# Mutating a nanobody against an F420-dependent oxidoreductase

An arginine stood out at this site, sitting in a helical stretch between an isoleucine and a valine, next to a short loop and a set of strands. It belonged to the target, a TIGR03668 family PPOX class F420-dependent oxidoreductase from an Acidobacteriota bacterium, possibly one domain of the full protein. The binder was a 116-residue nanobody.

Target sequence: MALRVMALRIMPLRIMPLRIMPLRIMPLRIPGPFKKKLTSARVARLATMDGRSPYLVPVCFAFDGKHIYTAIDKKPKKSRVKELQRVRNIRVNPQVALILDEYDEDWSKLWYMLVRGPADLIKDSERDRSRAIQLLRRKYPQYRMGLLADDSQVIRITPEKIVCWGKP

Starting nanobody: QVQLVESGGGLVQPGGRLRLSCAASGFTSRIWSMQWYRQSPGTERELVAAIQIRSGDTDYGDSVKGRFTISRDNAKTTVYLEMNSLKPEDTATYYCSAWASFNRYWGRGTQVTVSS

The two are predicted to dock like this:
Amino acid sequence: MALRVMALRIMPLRIMPLRIMPLRIMPLRIPGPFKKKLTSARVARLATMDGRSPYLVPVCFAFDGKHIYTAIDKKPKKSRVKELQRVRNIRVNPQVALILDEYDEDWSKLWYMLVRGPADLIKDSERDRSRAIQLLRRKYPQYRMGLLADDSQVIRITPEKIVCWGKP
Amino acid sequence: QVQLVESGGGLVQPGGRLRLSCAASGFTSRIWSMQWYRQSPGTERELVAAIQIRSGDTDYGDSVKGRFTISRDNAKTTVYLEMNSLKPEDTATYYCSAWASFNRYWGRGTQVTVSS
């Protein structure tokens, strides 16, 4: 009966009673307030490995209830054909981490959400890529102004472990 | 009983061809990516090729681009390395690796020797 709530180790107000199944096998459960933050938050930080060290960048992202998507936008024409480091990293090591948070001067309002899991690149012909691009354009009007092309590369993150802390 | 089993190594003359296979078995988690690495005595393992299992997206080390091709079978349980225009510097032990969930797995390796 000493049921351990998965990764919600710092929620001081409540006890999550419902865990008798292995985390890896069952679908992940995201508390409702944190699920809303995956929809509303504007920037996340995405960590990938560049061989032996972490590589961290801010990203725009969209959540469809199951996966997190972030795209490689095509704004400013750098004329470089070299792929971004995070794309190269994911091909060699698909394990990524993504964190969301909000700072507030009232520290009782602080929260963060750390997502860990594999990432992959959606194939150009996949219906999932088109849907991910539509989700991103809906969330970020700036993408509708030509900053995100229909053929942009999309990183798909499949959450496998999530830590939620605070009161969002 | 997770296993990665490489096969297809051997001795070949410069300019020759080989095809390596890596069969994955015993995995209870989805395999997200597989790779070929190689190592010569006295050196660190280096990436030769990588493939994302779902999408088929690939990447290659600079020294093998244009000569080597990584692919997967339709069942997505075996990956291959087609090696063309082989050079003496391609001589190495070739290792298969795979990522499943938070873990990386290695095969035992297969020897490729390119010499006259």
């Amino acid at each position: 009966m000493a049921l351990r709530v998965m990764a919600l180790r710092i929620m001081p107000l409540r006890i999550m009673p419902l865990r008798i199944m292995p985390l890896r096998i069952m679908p992940l459960r995201i508390p409702g307030p944190f699920k809303k933050k995956l929809t509303s938050a504007r920037v996340a930080r995405l960590a990938t490995m560049d061989g032996r060290s972490p590589y961290l960048v801010p990203v725009c992202f969209a959540f469809d209830g199951k996966h997190i998507y972030t795209a490689i936008d095509k704004k400013p024409k750098k004329s470089r054909v070299k792929e971004l480091q995070r794309v190269r990293n994911i091909r060699v090591n698909p394990q990524v981490a993504l964190i969301l948070d909000e700072y507030d001067e009232d520290w009782s309002k602080l929260w963060y959400m750390l997502v860990r899991g594999p990432a992959d690149l959606i194939k150009d012909s996949e219906r999932d890529r088109s849907r991910a691009i539509q989700l991103l354009r809906r969330k970020y009007p700036q993408y509708r102004m030509g900053l995100l092309a229909d053929d942009s590369q999309v990183i798909r993150i499949t959450p496998e472990k999530i830590v939620c802390w605070g009161k969002p | 009983q997770v296993q990665l089993v490489e096969s297809g190594g051997g001795l070949v003359q410069p300019g020759g061809r080989l095809r390596l296979s890596c069969a994955a078995s015993g995995f209870t988690s989805r395999i997200w990516s597989m790779q070929w690495y190689r190592q010569s005595p006295g050196t660190e393992r280096e990436l030769v090729a990588a493939i994302q299992i779902r999408s088929g997206d690939t990447d290659y080390g600079d020294s093998v681009k244009g000569r080597f091709t990584i692919s997967r079978d339709n069942a997505k349980t075996t990956v291959y390395l087609e090696m063309n225009s082989l050079k003496p510097e391609d001589t190495a032990t070739y290792y298969c690796s795979a990522w499943a969930s938070f873990n990386r797995y290695w095969g035992r390796g297969t020897q490729v020797t390119v010499s006259s």

Every structure and outcome here came from prediction, and none was measured in a lab. Numbering runs sequentially along each chain and follows no antibody scheme. All mutations were in the binder, and each variant was built on and compared with the running best.

The arginine was target Arg91. At the start, binder Asp57 and Asp59 in CDR2 lay against it, while Gln52, Arg54 and Ser55 faced the region around target Asp120 and Leu121. Binder Trp32 in CDR1 rested on target Pro94, Pro118 and Thr158. In CDR3, Trp99 covered target Asn93 to Gln95, and Ser101 and Phe102 reached target Gln95 and Glu160.

## Ser29Thr + Asp57Ser

Our model suggested that Ser29Thr + Asp57Ser enhanced recognition of the target. Position 29 in CDR1 had no lasting contact with either side chain. At 57, a salt bridge to target Arg91 became a hydrogen bond, and binder Ser33, Gln35 and Leu47 gained contacts around target Val92 and Pro94. The smaller serine may have let this face settle closer. The pair became the running best.

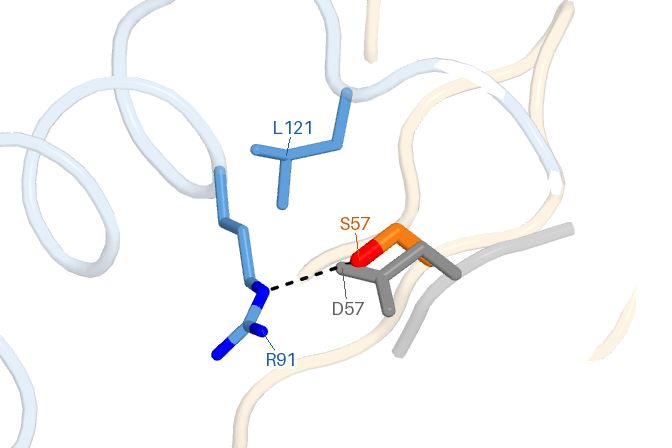
Asp57Ser beside target Arg91 and Leu121, with the old side chain in gray, the new one in orange and target residues in blue. Only one of the repeated predictions is pictured each time, with dashes for its possible hydrogen bonds; the text follows the consensus of the predictions, so the two can differ.

## Arg54Leu + Phe102Tyr

The predicted affinity class for Arg54Leu + Phe102Tyr was severely compromised. Arg54 had lain against target Arg156 despite their like charges, and Phe102 against target Gln95, Arg116, Glu160 and Lys161. The variant could not be placed reliably, so no new contacts showed which mutation was responsible. Neither was kept.

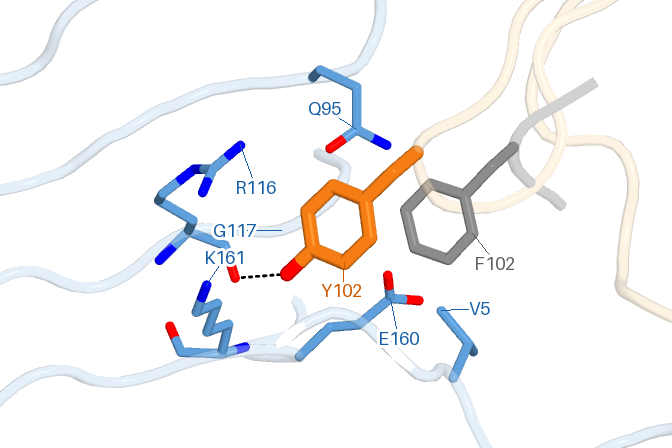
Phe102Tyr among target Gln95, Arg116, Gly117, Glu160 and Lys161.

## Arg54Tyr + Trp99Tyr

As computed, Arg54Tyr + Trp99Tyr left the complex essentially unchanged. Tyr54 shed the like-charge contact with target Arg156 but found no steady partner. Tyr99 covered target Asn93, Pro94 and Gln95 as tryptophan had, and added a hydrogen bond to Asn93. Another aromatic ring could apparently serve on this loop, at least in this pairing. The running best stayed.

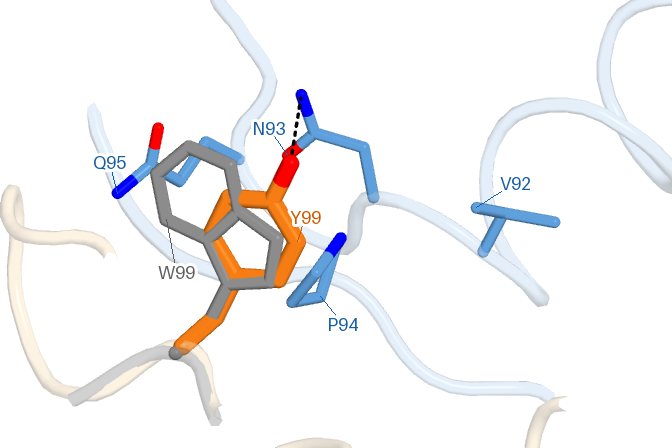
Trp99Tyr against target Val92, Asn93, Pro94 and Gln95.

## Arg54His + Ser55His

Our model suggested that Arg54His + Ser55His hindered recognition. His54 held no steady contact. His55 kept serine's hydrogen bond to the target Leu121 backbone, spread along target Asp120 to Lys123, and bonded to Asp120 and Arg156. However, binder Trp32 lost target Thr158, Ser33 lost Pro94, and Gln52 lost its bond to the Ile90 backbone. The local gains may have cost fit elsewhere, and the pair was dropped.

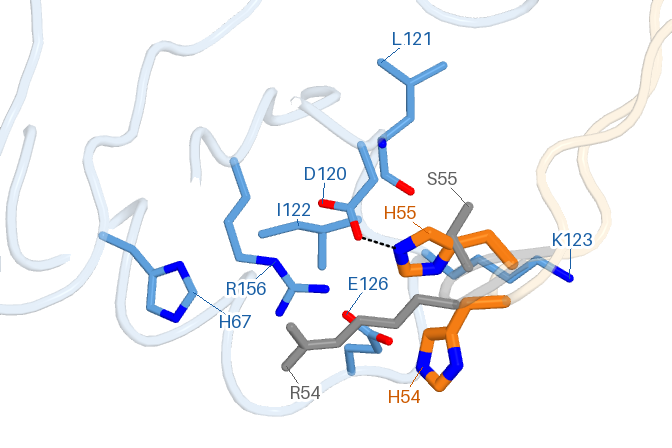
Ser55His and Arg54His near target Asp120, Leu121, Lys123 and Arg156.

## Gln52Met

The predicted affinity class for Gln52Met was about unaltered. Glutamine had hydrogen-bonded to the backbone of target Ile90, Ala119 and Leu121. Methionine gave up those bonds and nestled against target Ile90, Arg91 and Asp120, while binder Ala50 gained contact with Arg91. Nonpolar contact seemed roughly to repay the lost bonds. The mutation was not carried forward.

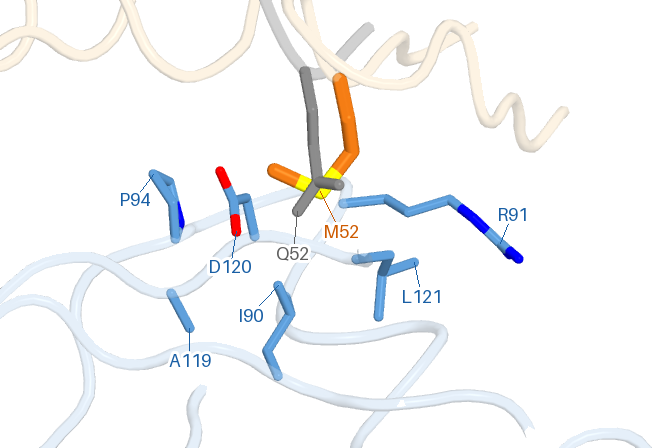
Gln52Met among target Ile90, Arg91, Ala119, Asp120 and Leu121.

## Ser55Tyr + Trp99Leu

In the prediction, Ser55Tyr + Trp99Leu strongly destabilized the complex. The binder shifted, and Leu99 retained only target Pro94 from the tryptophan's footprint. Tyr55 traded the target Leu121 backbone for His67, Asp124 and Arg156, and binder Gln35 and Ala50 let go of target Val92. Lost coverage at 99, added bulk at 55, or both could have moved the binder. The variant was discarded.

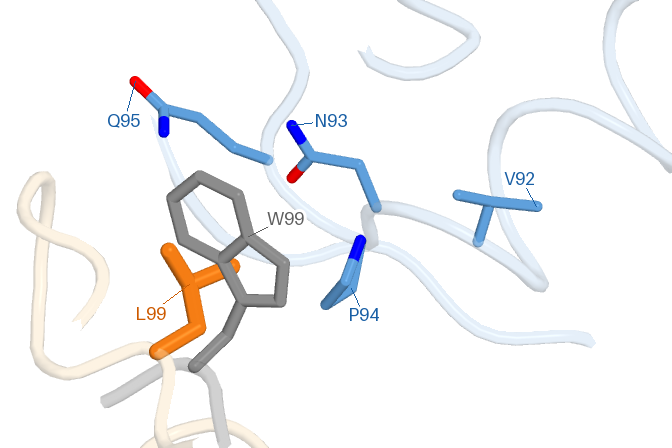
Trp99Leu beside target Val92, Asn93, Pro94 and Gln95.

## Thr58Ala + Ser101Ile

Our model suggested that Thr58Ala + Ser101Ile enhanced recognition. Position 58 in CDR2 only grazed target Arg91 before and after. Ile101 kept the backbone hydrogen bond to target Gln95 and laid its side chain against Glu160, plausibly using the glutamate's nonpolar stem. Binder Trp32 gained target Asp120 and Gln52 gained contact with Leu121, although Gln52 lost its bonds to the Ile90 and Ala119 backbone. Neither mutation was tested alone, and together they became the running best.

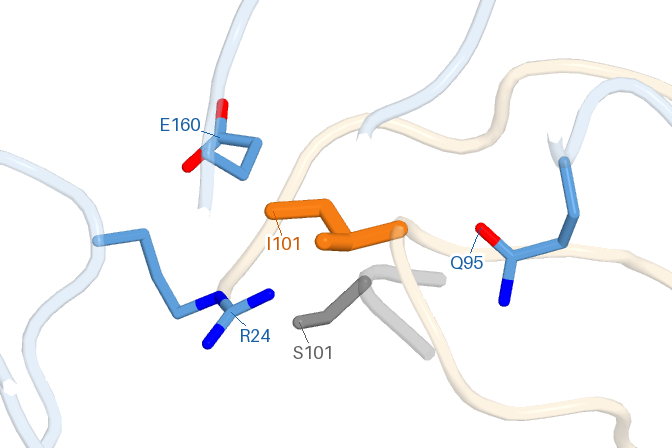
Ser101Ile near target Arg24, Gln95 and Glu160.

## Ala50Lys + Phe102Val

The predicted affinity class for Ala50Lys + Phe102Val was badly compromised, and no dependable binding mode emerged. Ala50 in CDR2 had touched target Val92, while Phe102 had spanned target Gln95, Arg116, Gly117, Glu160 and Lys161. Lysine could have brought unwelcome length and charge near target Arg91, and valine was probably too short to replace the ring. The pair was set aside.

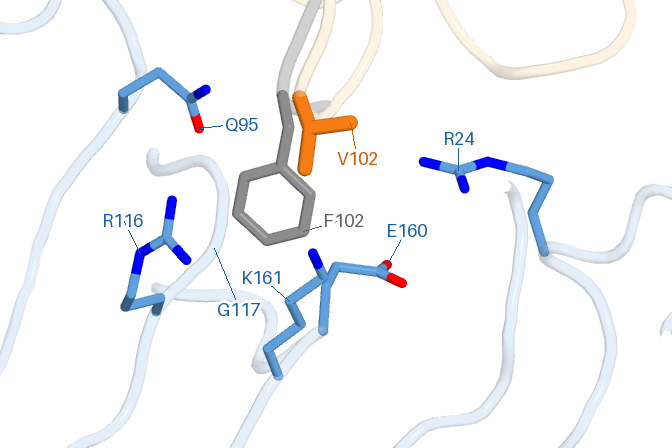
Phe102Val, overlaid on the earlier design's pose, near target Gln95, Arg116, Glu160 and Lys161.

## Ile51Tyr + Phe102Tyr

As modelled, Ile51Tyr + Phe102Tyr greatly destabilized the complex, again leaving no trustworthy placement. Ile51 in CDR2 had only brushed target Arg91, whereas Phe102 had a broad footprint. Both variants containing Tyr102 had now ended this way, which suggested that the added hydroxyl fitted poorly, though each carried another mutation. The running best stood.

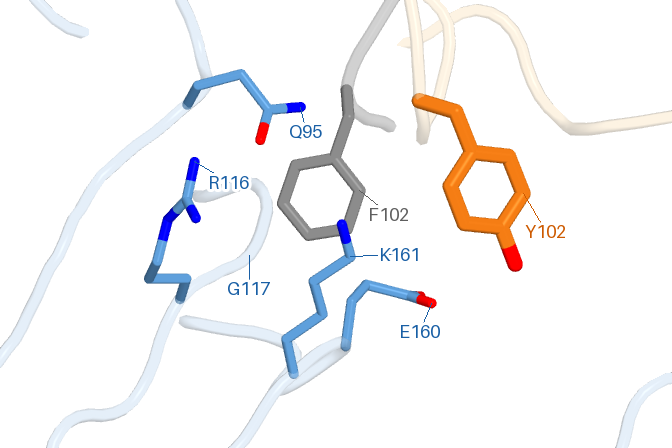
Phe102Tyr beside target Gln95, Arg116, Gly117, Glu160 and Lys161.

## Ser55Thr

Our model suggested that Ser55Thr hindered recognition. Serine had only skimmed target Leu121 and Lys123 in the running best. Threonine pressed against Lys123, and binder Arg54 gained a salt bridge to target Asp120. These added contacts did not explain the decline, but the result hinted that even an extra methyl group was unwelcome here. Serine was retained.

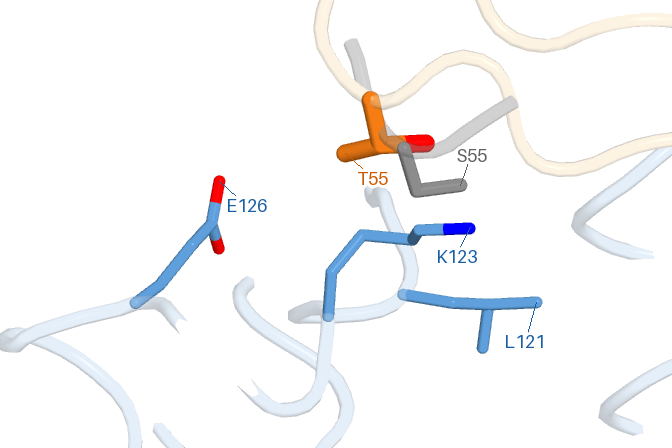
Ser55Thr near target Leu121, Lys123 and Glu126.

## Leu47Met + Trp99Val

The predicted affinity class for Leu47Met + Trp99Val was heavily compromised. Framework Leu47 had rested on target Val92, which methionine hardly reached. Val99 kept target Pro94 and Gln95 but lost Asn93 and the tryptophan's hydrogen bond to the Val92 backbone. The binder shifted much as it had in the Leu99 variant, suggesting that a large ring at 99 helped hold it in register. Both mutations were dropped.

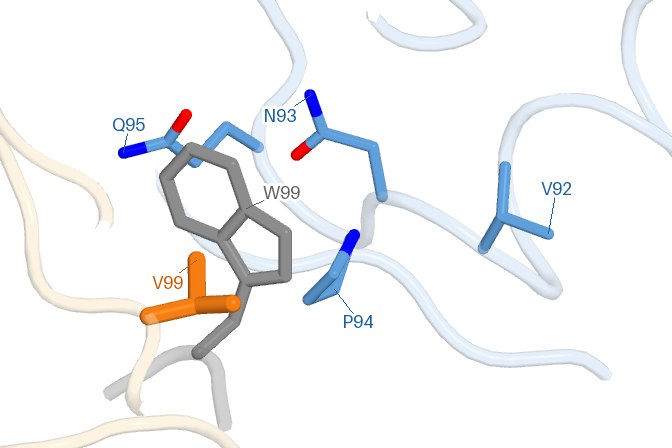
Trp99Val beside target Val92, Asn93, Pro94 and Gln95.

## Gln52Ile + Trp99Tyr

Gln52Ile + Trp99Tyr was computed to destabilize the complex sharply. Ile52 touched target Arg91 and Leu121 but lost Asp120 and the bond to the Leu121 backbone. Tyr99 hydrogen-bonded to target Asn93 in place of the Val92 backbone, and binder Phe102 no longer leaned on target Gln95. Since Tyr99 had been tolerated earlier, the branched isoleucine was a suspect, but the background and partner mutation differed. The pair was not kept.

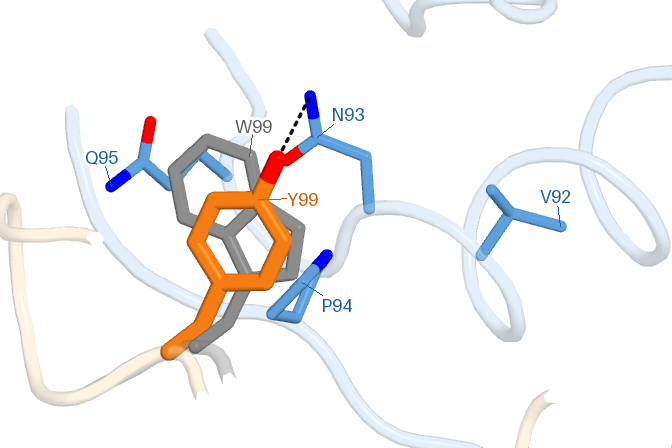
Trp99Tyr facing target Val92, Asn93, Pro94 and Gln95.

## Ser55Tyr

Our model suggested that Ser55Tyr alone hindered recognition. Where serine had made only light contact, tyrosine reached target Asp120, Ile122 and Ser125 and hydrogen-bonded to Asp128. Binder Gln52 meanwhile lost target Arg91, and Arg54 lost its salt bridge to target Glu126. As in the His55 variant, a larger side chain seemed to gain contacts at its neighbors' expense. Serine stayed.

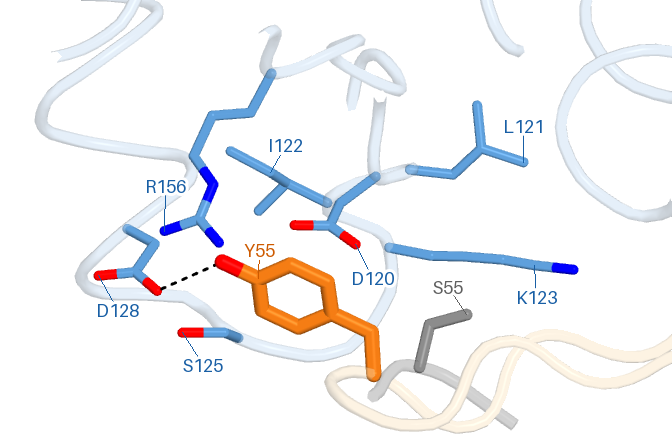
Ser55Tyr among target Asp120, Ile122, Ser125 and Asp128.

## Ile51Ser

The predicted affinity class for Ile51Ser was essentially unaltered. The faint contact with target Arg91 disappeared, as did that between binder Phe102 and target Gln95. The isoleucine side chain appeared to contribute little to the interface, and the running best was unchanged.

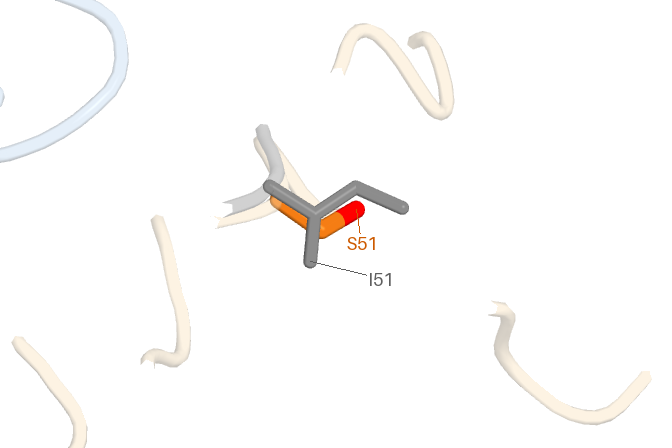
Ile51Ser, with no target residue close enough to be drawn.

## Arg54Asp + Ile101Ser

As computed, Arg54Asp + Ile101Ser left the complex about as stable as before. Position 54 lost both the salt bridge to target Glu126 and the like-charge contact with Arg156, and now sat near the similarly charged Asp120. Ser101 kept the backbone bond to target Gln95 and hydrogen-bonded to Glu160. This mixed-charge patch seemed to suit neither charge perfectly, although the two mutations could have offset each other. Neither was adopted.

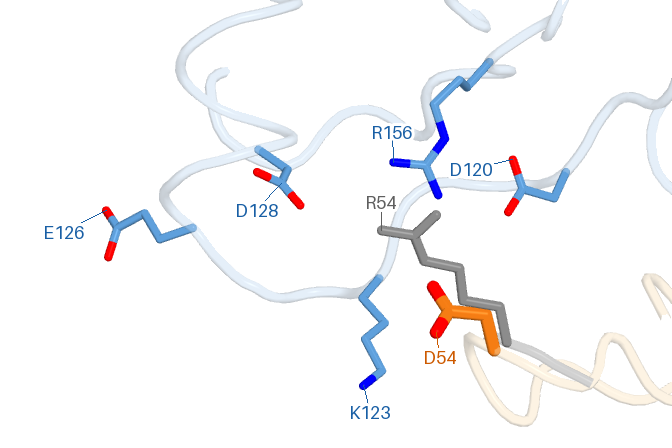
Arg54Asp near target Asp120, Glu126, Asp128 and Arg156.

## Arg54Trp

Our model suggested that Arg54Trp hindered recognition. Tryptophan gave up the salt bridge to target Glu126 and only grazed Asp120, Lys123 and Arg156. Binder Ser33 regained target Pro94, but Gln52 lost its close fit against Leu121. Because Tyr54 and Asp54 had appeared in neutral pairs, the indole's bulk may have mattered more than the lost charge. Arginine was retained.

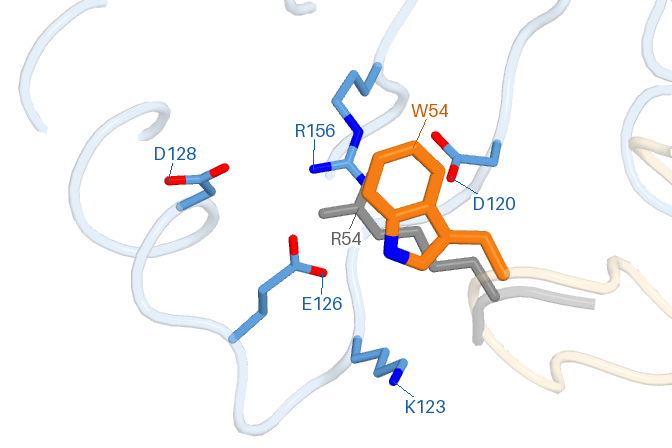
Arg54Trp near target Asp120, Lys123, Glu126 and Arg156.

## Gln52Met

The predicted affinity class for Gln52Met, now on the background with Ala58 and Ile101, was improved. Methionine gave up the bond to the target Leu121 backbone, kept contact with Arg91, Asp120 and Leu121, and added Ile90. Binder Ser33 and Gln35 gained hydrogen bonds to the target Arg91 backbone, and Ala50 moved against that arginine. Glutamine had already lost its bonds to Ile90 and Ala119 in this background, so replacing it probably cost less than before. This variant became the running best.

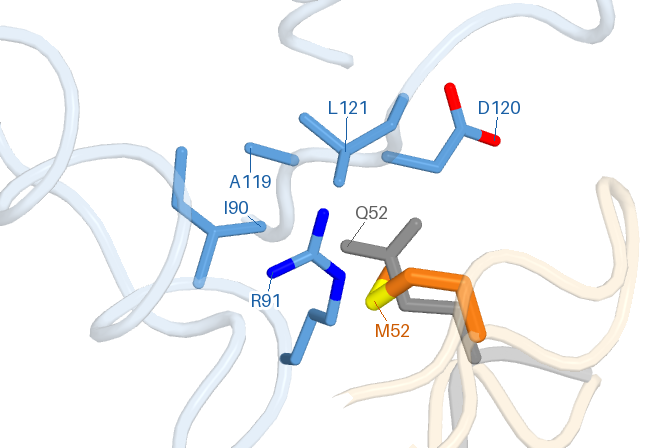
Gln52Met between target Ile90, Arg91, Asp120 and Leu121.

## Thr29Ser

In the prediction, Thr29Ser left the complex practically unchanged. Neither side chain made a lasting contact with the target. This reversal suggested that Asp57Ser had supplied the first variant's gain, though the background had since changed. Thr29 stayed.

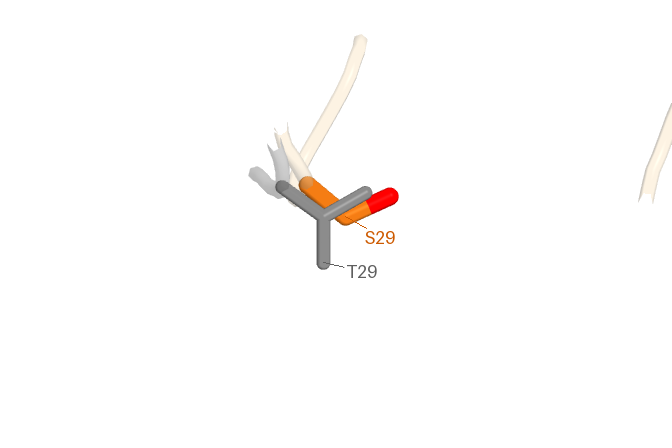
Thr29Ser, with no target residue within drawing range.

## The resulting design

The best design overall carried Ser29Thr + Gln52Met + Asp57Ser + Thr58Ala + Ser101Ile. It was predicted to bind far better than the starting nanobody, with a confidently modelled interface.

Final nanobody: QVQLVESGGGLVQPGGRLRLSCAASGFTTRIWSMQWYRQSPGTERELVAAIMIRSGSADYGDSVKGRFTISRDNAKTTVYLEMNSLKPEDTATYYCSAWAIFNRYWGRGTQVTVSS

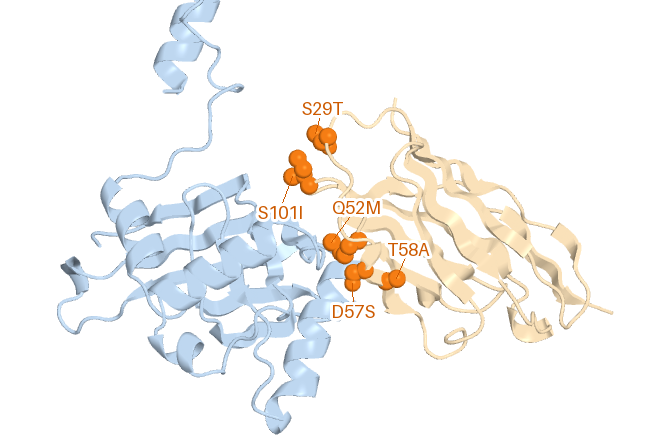
The whole final complex, with the target in pale blue, the binder in pale orange and side chains that differ from the start as orange spheres.

## What the predictions favored at this site

Around target Arg91 and Val92, the predictions favored a close fit of mostly small or flexible side chains. Binder Ser57 hydrogen-bonded to Arg91, Asp59 formed salt bridges with it and Arg88, and Ser33 and Gln35 bound the target backbone. Binder Leu47 and Ala50 covered Val92. An unbranched, nonpolar methionine at 52 suited the space between target Ile90 and Leu121, though its advantage depended on the background.

Aromatic rings carried the neighboring surface: binder Trp32 over target Pro94 and Pro118, Trp99 along Asn93 to Gln95, and Phe102 between Gln95, Arg116 and Lys161. Position 101 held target Gln95 through its backbone with either isoleucine or serine, while the side chains at 29 and 51 appeared to add little.

The predictions argued against anything larger than serine at binder position 55 and against tryptophan at 54. They also disfavored aliphatic residues at 99 and the replacements tried for Phe102, although those were seen only in paired mutations. Extra contacts at the edge of the site were best avoided when they loosened the fit around target Arg91 to Pro94.